Side-chain edits in a minibinder against a Carboxydothermus nucleotidyltransferase domain protein

A helix-borne phenylalanine, its ring surrounded by binder side chains, was the most distinctive residue of this site on a nucleotidyltransferase domain protein from Carboxydothermus. All structures and changes in binding described here came from computation, not experiment.

Target sequence: MVPYSEKDIIEQREWLKKRQKRQEEEQKILREEALSKAQEIAEFIREKYGVKDVYLFGSLADENAFFTPISDIDIFIAGKIEGSFFKLVAECVDLAVPFQVHIVLEEDAPASLVEKVYREGKKL

Starting binder: SRSELYWIFARAVQFVVRRSPRFRAYLVENAEELFRRVEERGLSDEEDIRRFMREAAREALRRAQ

Folding the sequences together gives this model.
């Protein structure tokens, strides 16, 4: 066991504070980048697939949730699309890089998820 | 129900497309046929559906060589 001096304890606490503040700043930047991607994806879906309304849900839509590098950008498509859903998915996966994306069509979603998106989701 | 199975299936396609880009074209082009095969086999667990998809895609790519 290596003893710690009072100076070592104070330096460790200051280092931990700086690290936490940096992590908070990094999370904010990451969230902003993910939001920008979500908006780009929504515009793509509306333009190419004839959809009016696209919603953000999940951790990115919840200001109190952590958003990490492995978090999904969760996208909900209101109504019906024109064309192939799985082609849409593949295109959105490419647009989302380096983030992961999860695309949900209203007609395929559980009712509880649909209700939650309309209650708490963020229109993009 | 069939609609619940389709939702699980659709989620599984997205997972495999993300993790295995080489299977993308096959999965996109054959999704409806794959869903029918999932139904026929009585698969209902997402992990089993993912495994089935990867195996079907691998076989299709081998035959194309």
């Amino acid at each position: 066991m290596v003893p710690y001096s009072e100076k070592d304890i104070i330096e460790q606490r200051e280092w931990l504070k700086k690290r936490q503040k940096r992590q908070e700043e990094e999370q904010k930047i990451l969230r902003e980048e993910a939001l920008s991607k979500a908006q780009e994806i929504a515009e793509f879906i509306r333009e190419k697939y004839g959809v009016k309304d696209v919603y953000l849900f999940g951790s990115l839509a919840d200001e109190n949730a952590f958003f990490t590098p492995i978090s999904d950008i969760d996208i909900f498509i209101a109504g019906k699309i024109e064309g192939s859903f799985f082609k849409l998915v593949a295109e959105c996966v490419d647009l989302a890089v380096p983030f992961q994306v999860h695309i949900v069509l209203e007609e395929d979603a559980p009712a509880s998820l649909v209700e939650k998106v309309y209650r708490e989701g963020k229109k993009l | 129900s069939r609609s619940e199975l389709y939702w699980i299936f659709a989620r599984a396609v997205q997972f495999v497309v993300r993790r295995s880009p080489r299977f993308r074209a096959y999965l996109v082009e054959n999704a409806e046929e794959l869903f029918r095969r999932v139904e026929e086999r009585g698969l209902s667990d997402e992990e089993d559906i993912r495994r089935f998809m990867r195996e079907a895609a691998r076989e299709a790519l081998r035959r194309a060589q």

The binder had 65 residues, and every residue named with a higher number belongs to the target. The target's phenylalanine, F86, met Y6, F9, A10 and V13 of the binder's first helix and V28 and A31 of its second. W7 lay against target P110, V17 covered A90 and V93, and Q14 and R18 hydrogen-bonded to the backbone of a target strand. Each design was made from and compared with the reference, meaning the best binder up to that point.

The first design carried Y6->H + W7->K, and computed binding went down sharply. Y6 had rested against target F86 and D108, and W7 against the loop residue P110. The edited binder could not be placed reliably. A smaller, more polar ring and a flexible cation probably made poor substitutes for two broad aromatic faces.

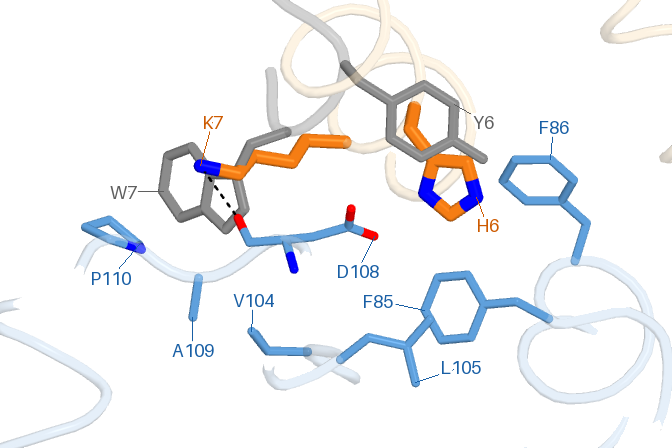
Y6->H + W7->K near target F86, D108 and P110, with old side chains in gray, new ones in orange and target residues in blue. Each close-up shows one of several predicted models, with close polar atoms joined by dashes; the text counts only contacts that most of the models share.

With Y6->F + F9->M, computed binding went down. Both new side chains kept their predecessors' partners, but A10 moved from target F86 to F85, V28 left F86, and R18 came off V93. Losing the hydroxyl at position 6, the ring at position 9, or both may have disturbed the fit around F86.

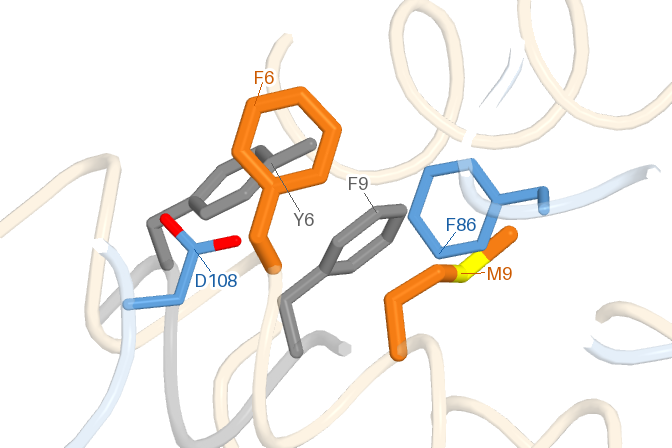
Y6->F + F9->M beside target F86 and D108.

F9->T + A31->L sent computed binding far down. The original residues had approached target F86 from different helices, and no dependable complex emerged without them. Threonine may have offered the ring too little surface, or leucine may have crowded a space that suited alanine.

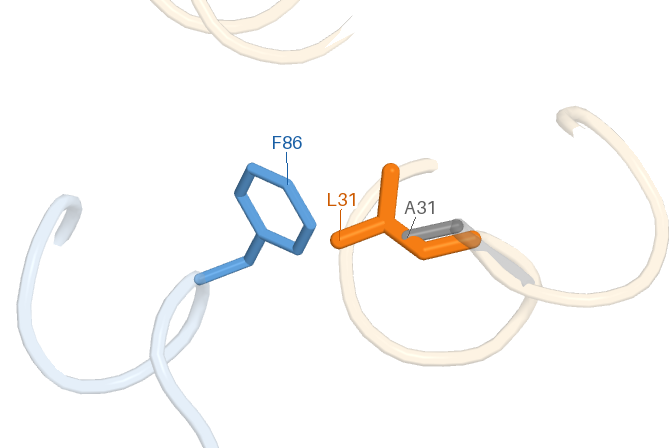
A31->L beside target F86, with the variant laid onto the reference pose.

After Y6->G + V17->T, computed binding dropped steeply. Glycine gave up the tyrosine's contacts with target F86 and D108, while threonine kept V93 but lost A90. R18 also stopped touching V93. Glycine tends to weaken helices, and threonine brought a hydroxyl to a nonpolar patch, so either edit could have been costly.

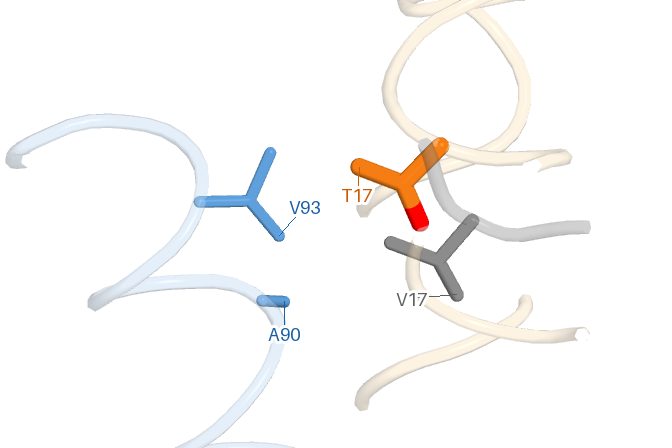
V17->T with target A90 and V93.

The pair F9->M + R18->S lowered computed binding. R18, on the first helix, had formed a salt bridge with target D72, hydrogen-bonded to the V101 backbone and leaned on V93. The short serine only grazed V93. Methionine at position 9 found no lasting contact this time, and although binder F35 now reached F86, that apparently did not make up for the losses.

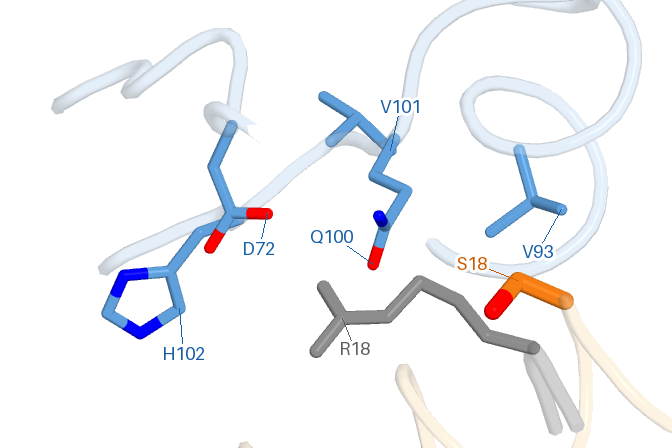
R18->S among target D72, V93 and V101.

Computed binding for A10->P + V13->I went down. Both original residues had touched target F86. Proline kept that contact and added V89, while isoleucine lay against A90. The binder shifted, and Q14 traded V89 and I103, including its backbone hydrogen bond, for V93 and Q100. A proline within the first helix or extra bulk at position 13 may have pushed the helix out of register.

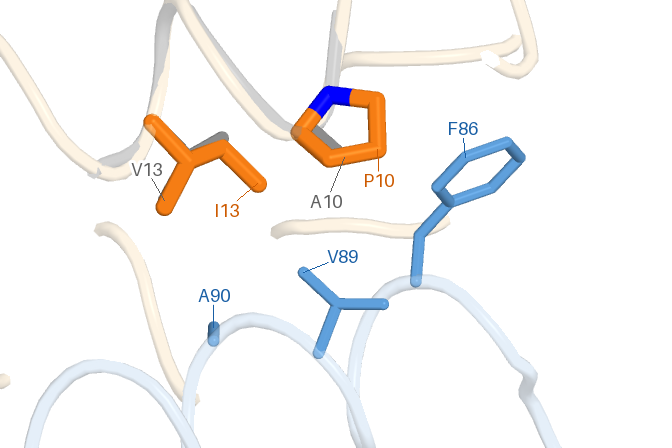
A10->P + V13->I near target F86, V89 and A90, with the old binder laid onto the new pose.

Next came E29->D + A31->S, and computed binding went up. Both edits were on the second helix. Serine sat against target F86 as alanine had, and neither acid at position 29 made a persistent target contact, so the contacts did not explain the gain. This design became the reference, carrying both edits forward.

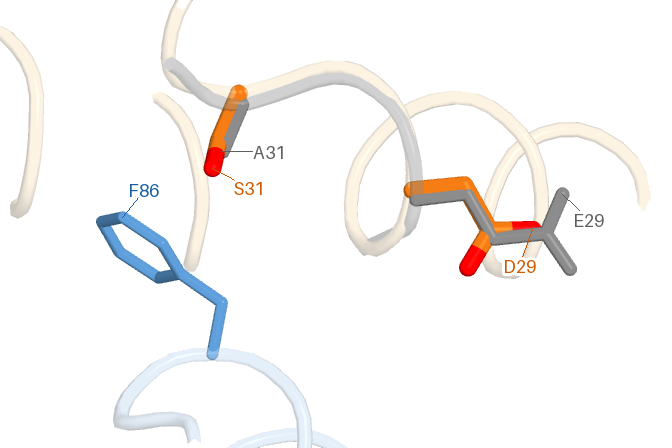
E29->D + A31->S shown with target F86.

W7->L + V28->W brought a large fall in computed binding. In the reference, W7 spread across target V104, D108, A109, P110 and L113, and V28 fitted against F86 and K87. The variant had no trustworthy placement. Leucine was plausibly too small for the first patch, and tryptophan too large for the second.

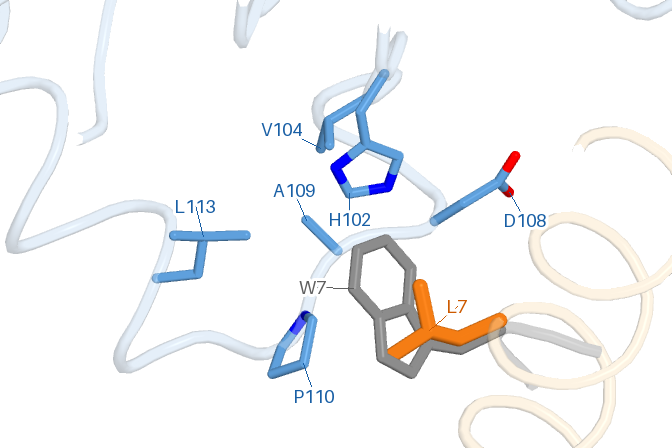
W7->L near target V104, P110 and L113, with the variant laid onto the reference pose.

V17->M + V28->A raised computed binding. Where V17 had reached only target A90, the longer, flexible methionine lay across V89, A90 and V93. Alanine at position 28 let go of F86 but stayed against K87, and binder D29 gained a salt bridge to that lysine. Fuller coverage of the target helix and the new charge pair could each have helped. Both edits passed into the new reference.

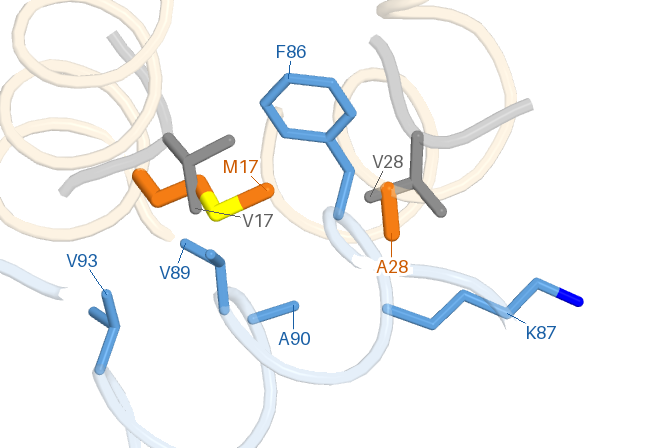
V17->M + V28->A along target F86, K87, V89, A90 and V93.

With F9->L + M17->Y, computed binding went far down. F9 had touched target F86 and M17 had covered V89, A90 and V93, but the new complex was too uncertain for its contacts to be read. A rigid tyrosine may not have fitted where methionine could bend, and the loss of the ring at position 9 may have contributed.

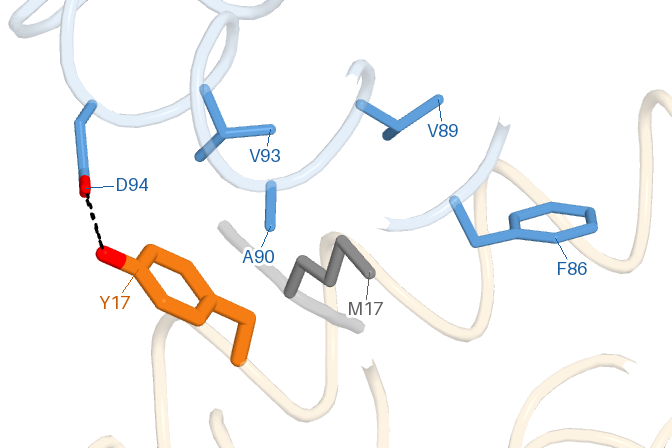
M17->Y facing target V89, A90, V93 and D94.

The design with M17->I + E32->G showed a decline in computed binding. The branched isoleucine reached target A90 but neither V89 nor V93. Glycine removed the contact that E32, on the second helix, had made with F86. Y6 also lost F86, while A28 gained it. Shorter reach at position 17 and a looser second helix were both plausible causes.

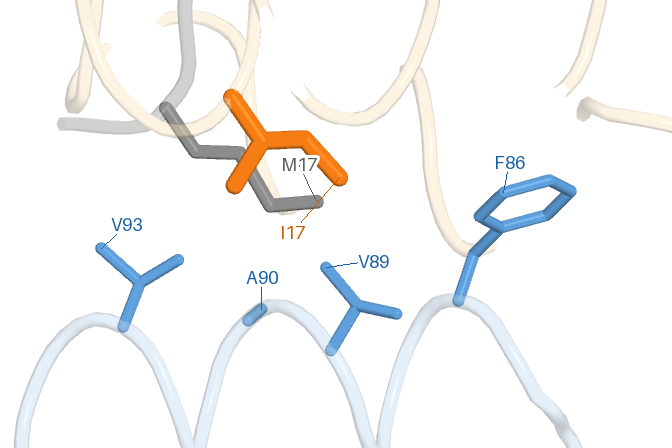
M17->I beside target F86, V89, A90 and V93.

R11->Y + R24->V left computed binding about level, and the reference stayed. Tyrosine on the first helix lay against target H102, as arginine had. Valine on the second kept A90 but gave up the salt bridge to D94. That bridge therefore looked dispensable, unless a gain at position 11 masked its loss.

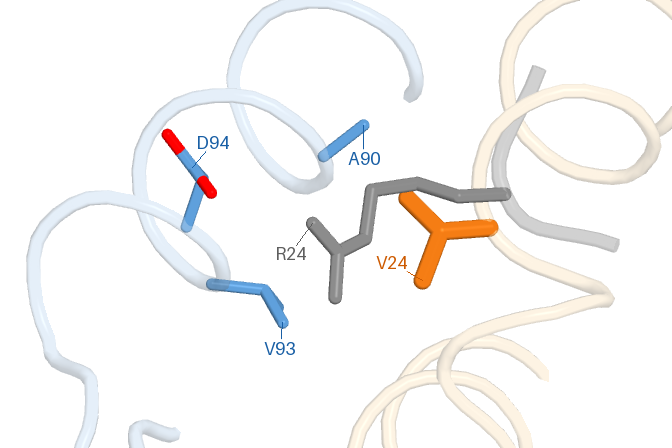
R24->V with target A90, V93 and D94.

Under F9->L + R11->Y, computed binding went down. Leucine no longer held contact with target F86. Tyrosine stayed on H102 and added a hydrogen bond to D72, while binder R2 formed a salt bridge with D108 and F35 reached F86. Since Y11 had also been in the level design just before, the missing F9 ring was the likelier cause, though it was not tested alone.

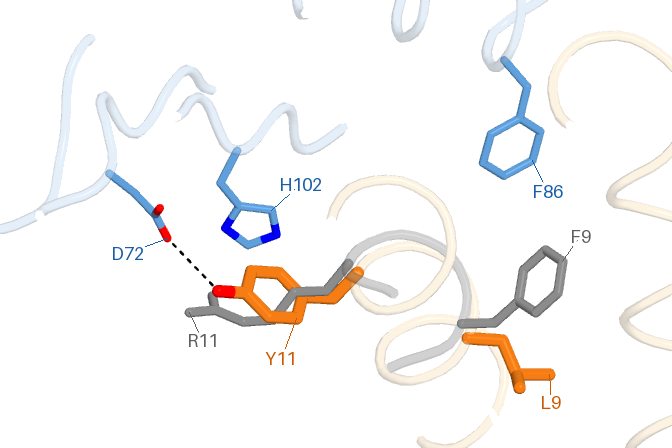
F9->L + R11->Y near target D72, F86 and H102.

For R11->L + S31->A, computed binding went up. Leucine took over the contact with target H102, the restored alanine remained against F86, and M17 lost V93. No new partner accounted for the rise, although less polar side chains may have been easier to bury against the two rings. The design became the reference, retaining M17, A28 and D29 as well.

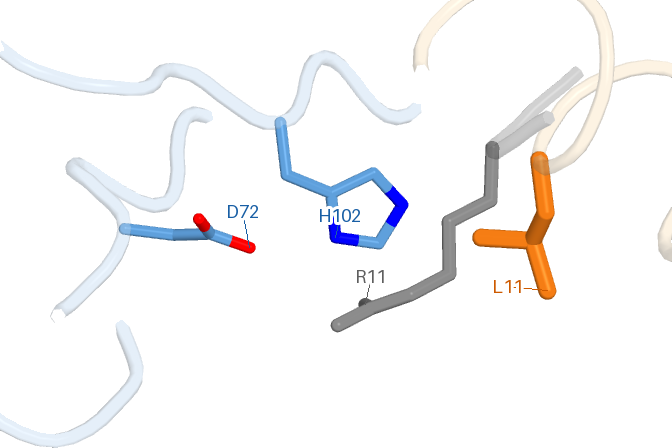
R11->L beside target D72 and H102.

Y6->R + M17->Q drove computed binding sharply down. Arginine only brushed target F86 and D108, where tyrosine had lain against both. Glutamine kept A90 and hydrogen-bonded to the F86 backbone but lost V89. The new polar bond was apparently a poor exchange for aromatic and nonpolar packing.

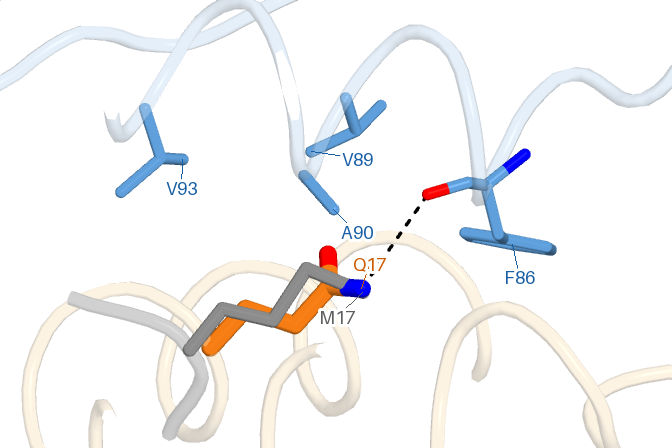
M17->Q near target F86, V89, A90 and V93.

Y6->K + R24->F also produced a steep drop in computed binding. Lysine formed salt bridges with target E107 and D108 but left F86. Phenylalanine touched V93 and D94, without the arginine's A90 contact or salt bridge. Binder E32 picked up F86 and a hydrogen bond to S84, yet A10 and V13 came off F86 and Q14 lost its packing against I103. The added charge pairs seemingly could not offset a loosened center.

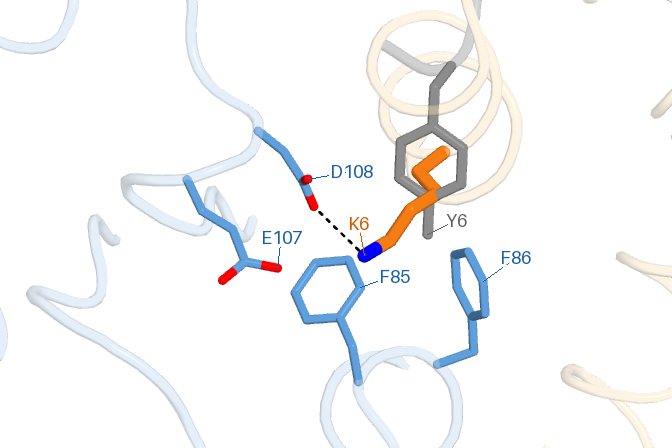
Y6->K among target F85, F86, E107 and D108.

After W7->A + Q14->N, computed binding was far lower. W7 had covered target H102, V104, A109, P110 and L113, while Q14 had touched V89 and I103 and hydrogen-bonded to the I103 backbone. No reliable arrangement was found for the variant. Alanine removed the whole indole ring system, and asparagine, one carbon shorter than glutamine, may have fallen short of the strand.

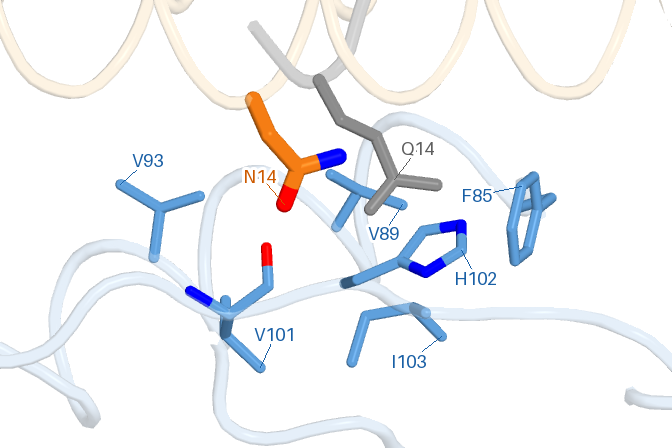
Q14->N facing target V89, H102 and I103.

W7->I + R18->M took computed binding down. Isoleucine abandoned the tryptophan's broad patch and merely skimmed target D108. Methionine kept the contact R18 had with Q100 and added V93, and binder R2 gained a salt bridge to D108. The lost contacts pointed to position 7, although removing the charge at position 18 could also have mattered.

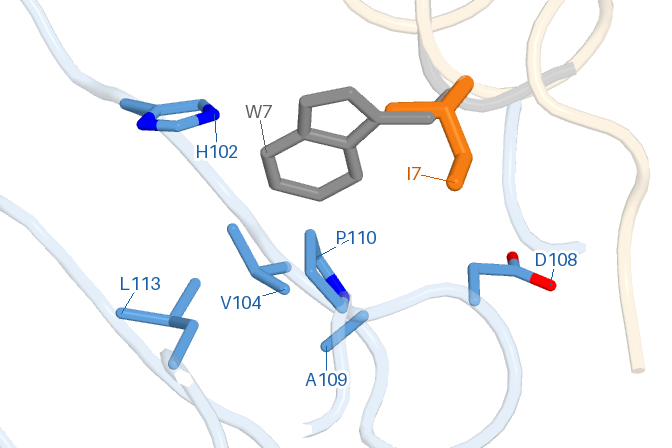
W7->I near target H102, V104, D108, P110 and L113.

With M17->Q + R24->I, computed binding fell a long way. Glutamine made only glancing contact with target F86, V89, A90 and V93, where methionine had settled on V89 and A90. Isoleucine kept A90 but lost V93 and the D94 salt bridge. Because an earlier design had lost that bridge without a net cost, the polar residue at position 17 was the stronger suspect.

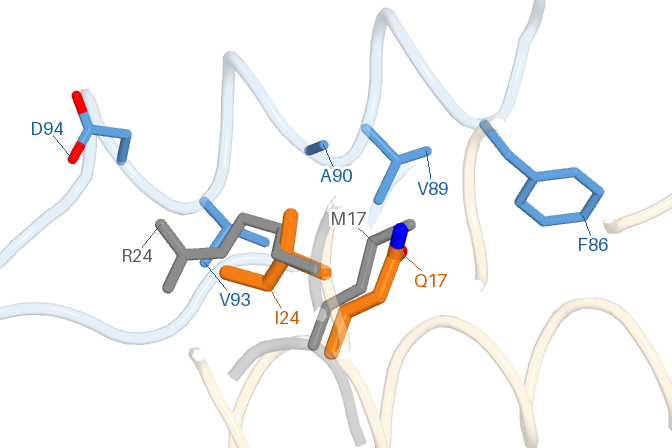
M17->Q + R24->I along target F86, V89, A90, V93 and D94.

The best design overall was the one produced by R11->L + S31->A, which differed from the start by R11->L + V17->M + V28->A + E29->D. Its computed binding was far above that of the starting binder, and its interface was predicted with confidence.

Final binder: SRSELYWIFALAVQFVMRRSPRFRAYLADNAEELFRRVEERGLSDEEDIRRFMREAAREALRRAQ

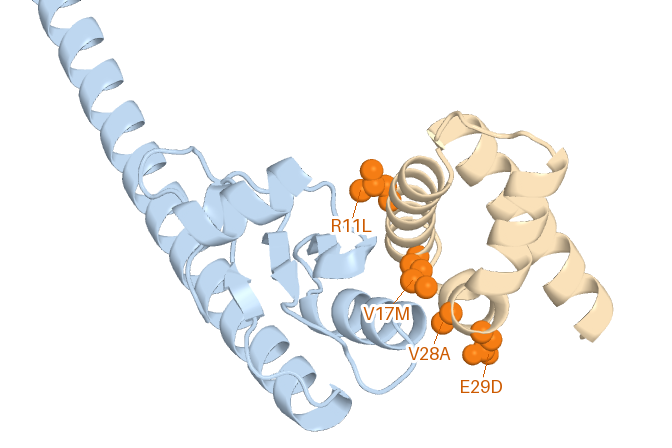
The whole final complex, with the target in pale blue, the binder in pale orange and side chains that differ from the start as orange spheres.

The predictions favored a binder that enclosed target F86 with aromatic side chains at Y6 and F9 and compact ones at A10, V13 and A31. They also favored a broad tryptophan at position 7 over the patch around target V104 and P110, and a glutamine at position 14 within reach of the I103 backbone. Flexible, nonpolar M17 suited target V89 and A90, and L11 suited H102. On the second helix, a small A28 with an acidic D29 matched target K87, while R24 and its salt bridge to D94 appeared more open to change.

Because the edits came in pairs, these preferences remained inferences about individual positions. The predictions disfavored every design that replaced Y6, W7 or F9, even when new salt bridges appeared. They also argued against bulk at positions 28 and 31, polar or rigid aromatic side chains at position 17, and proline or glycine in the contacting helices.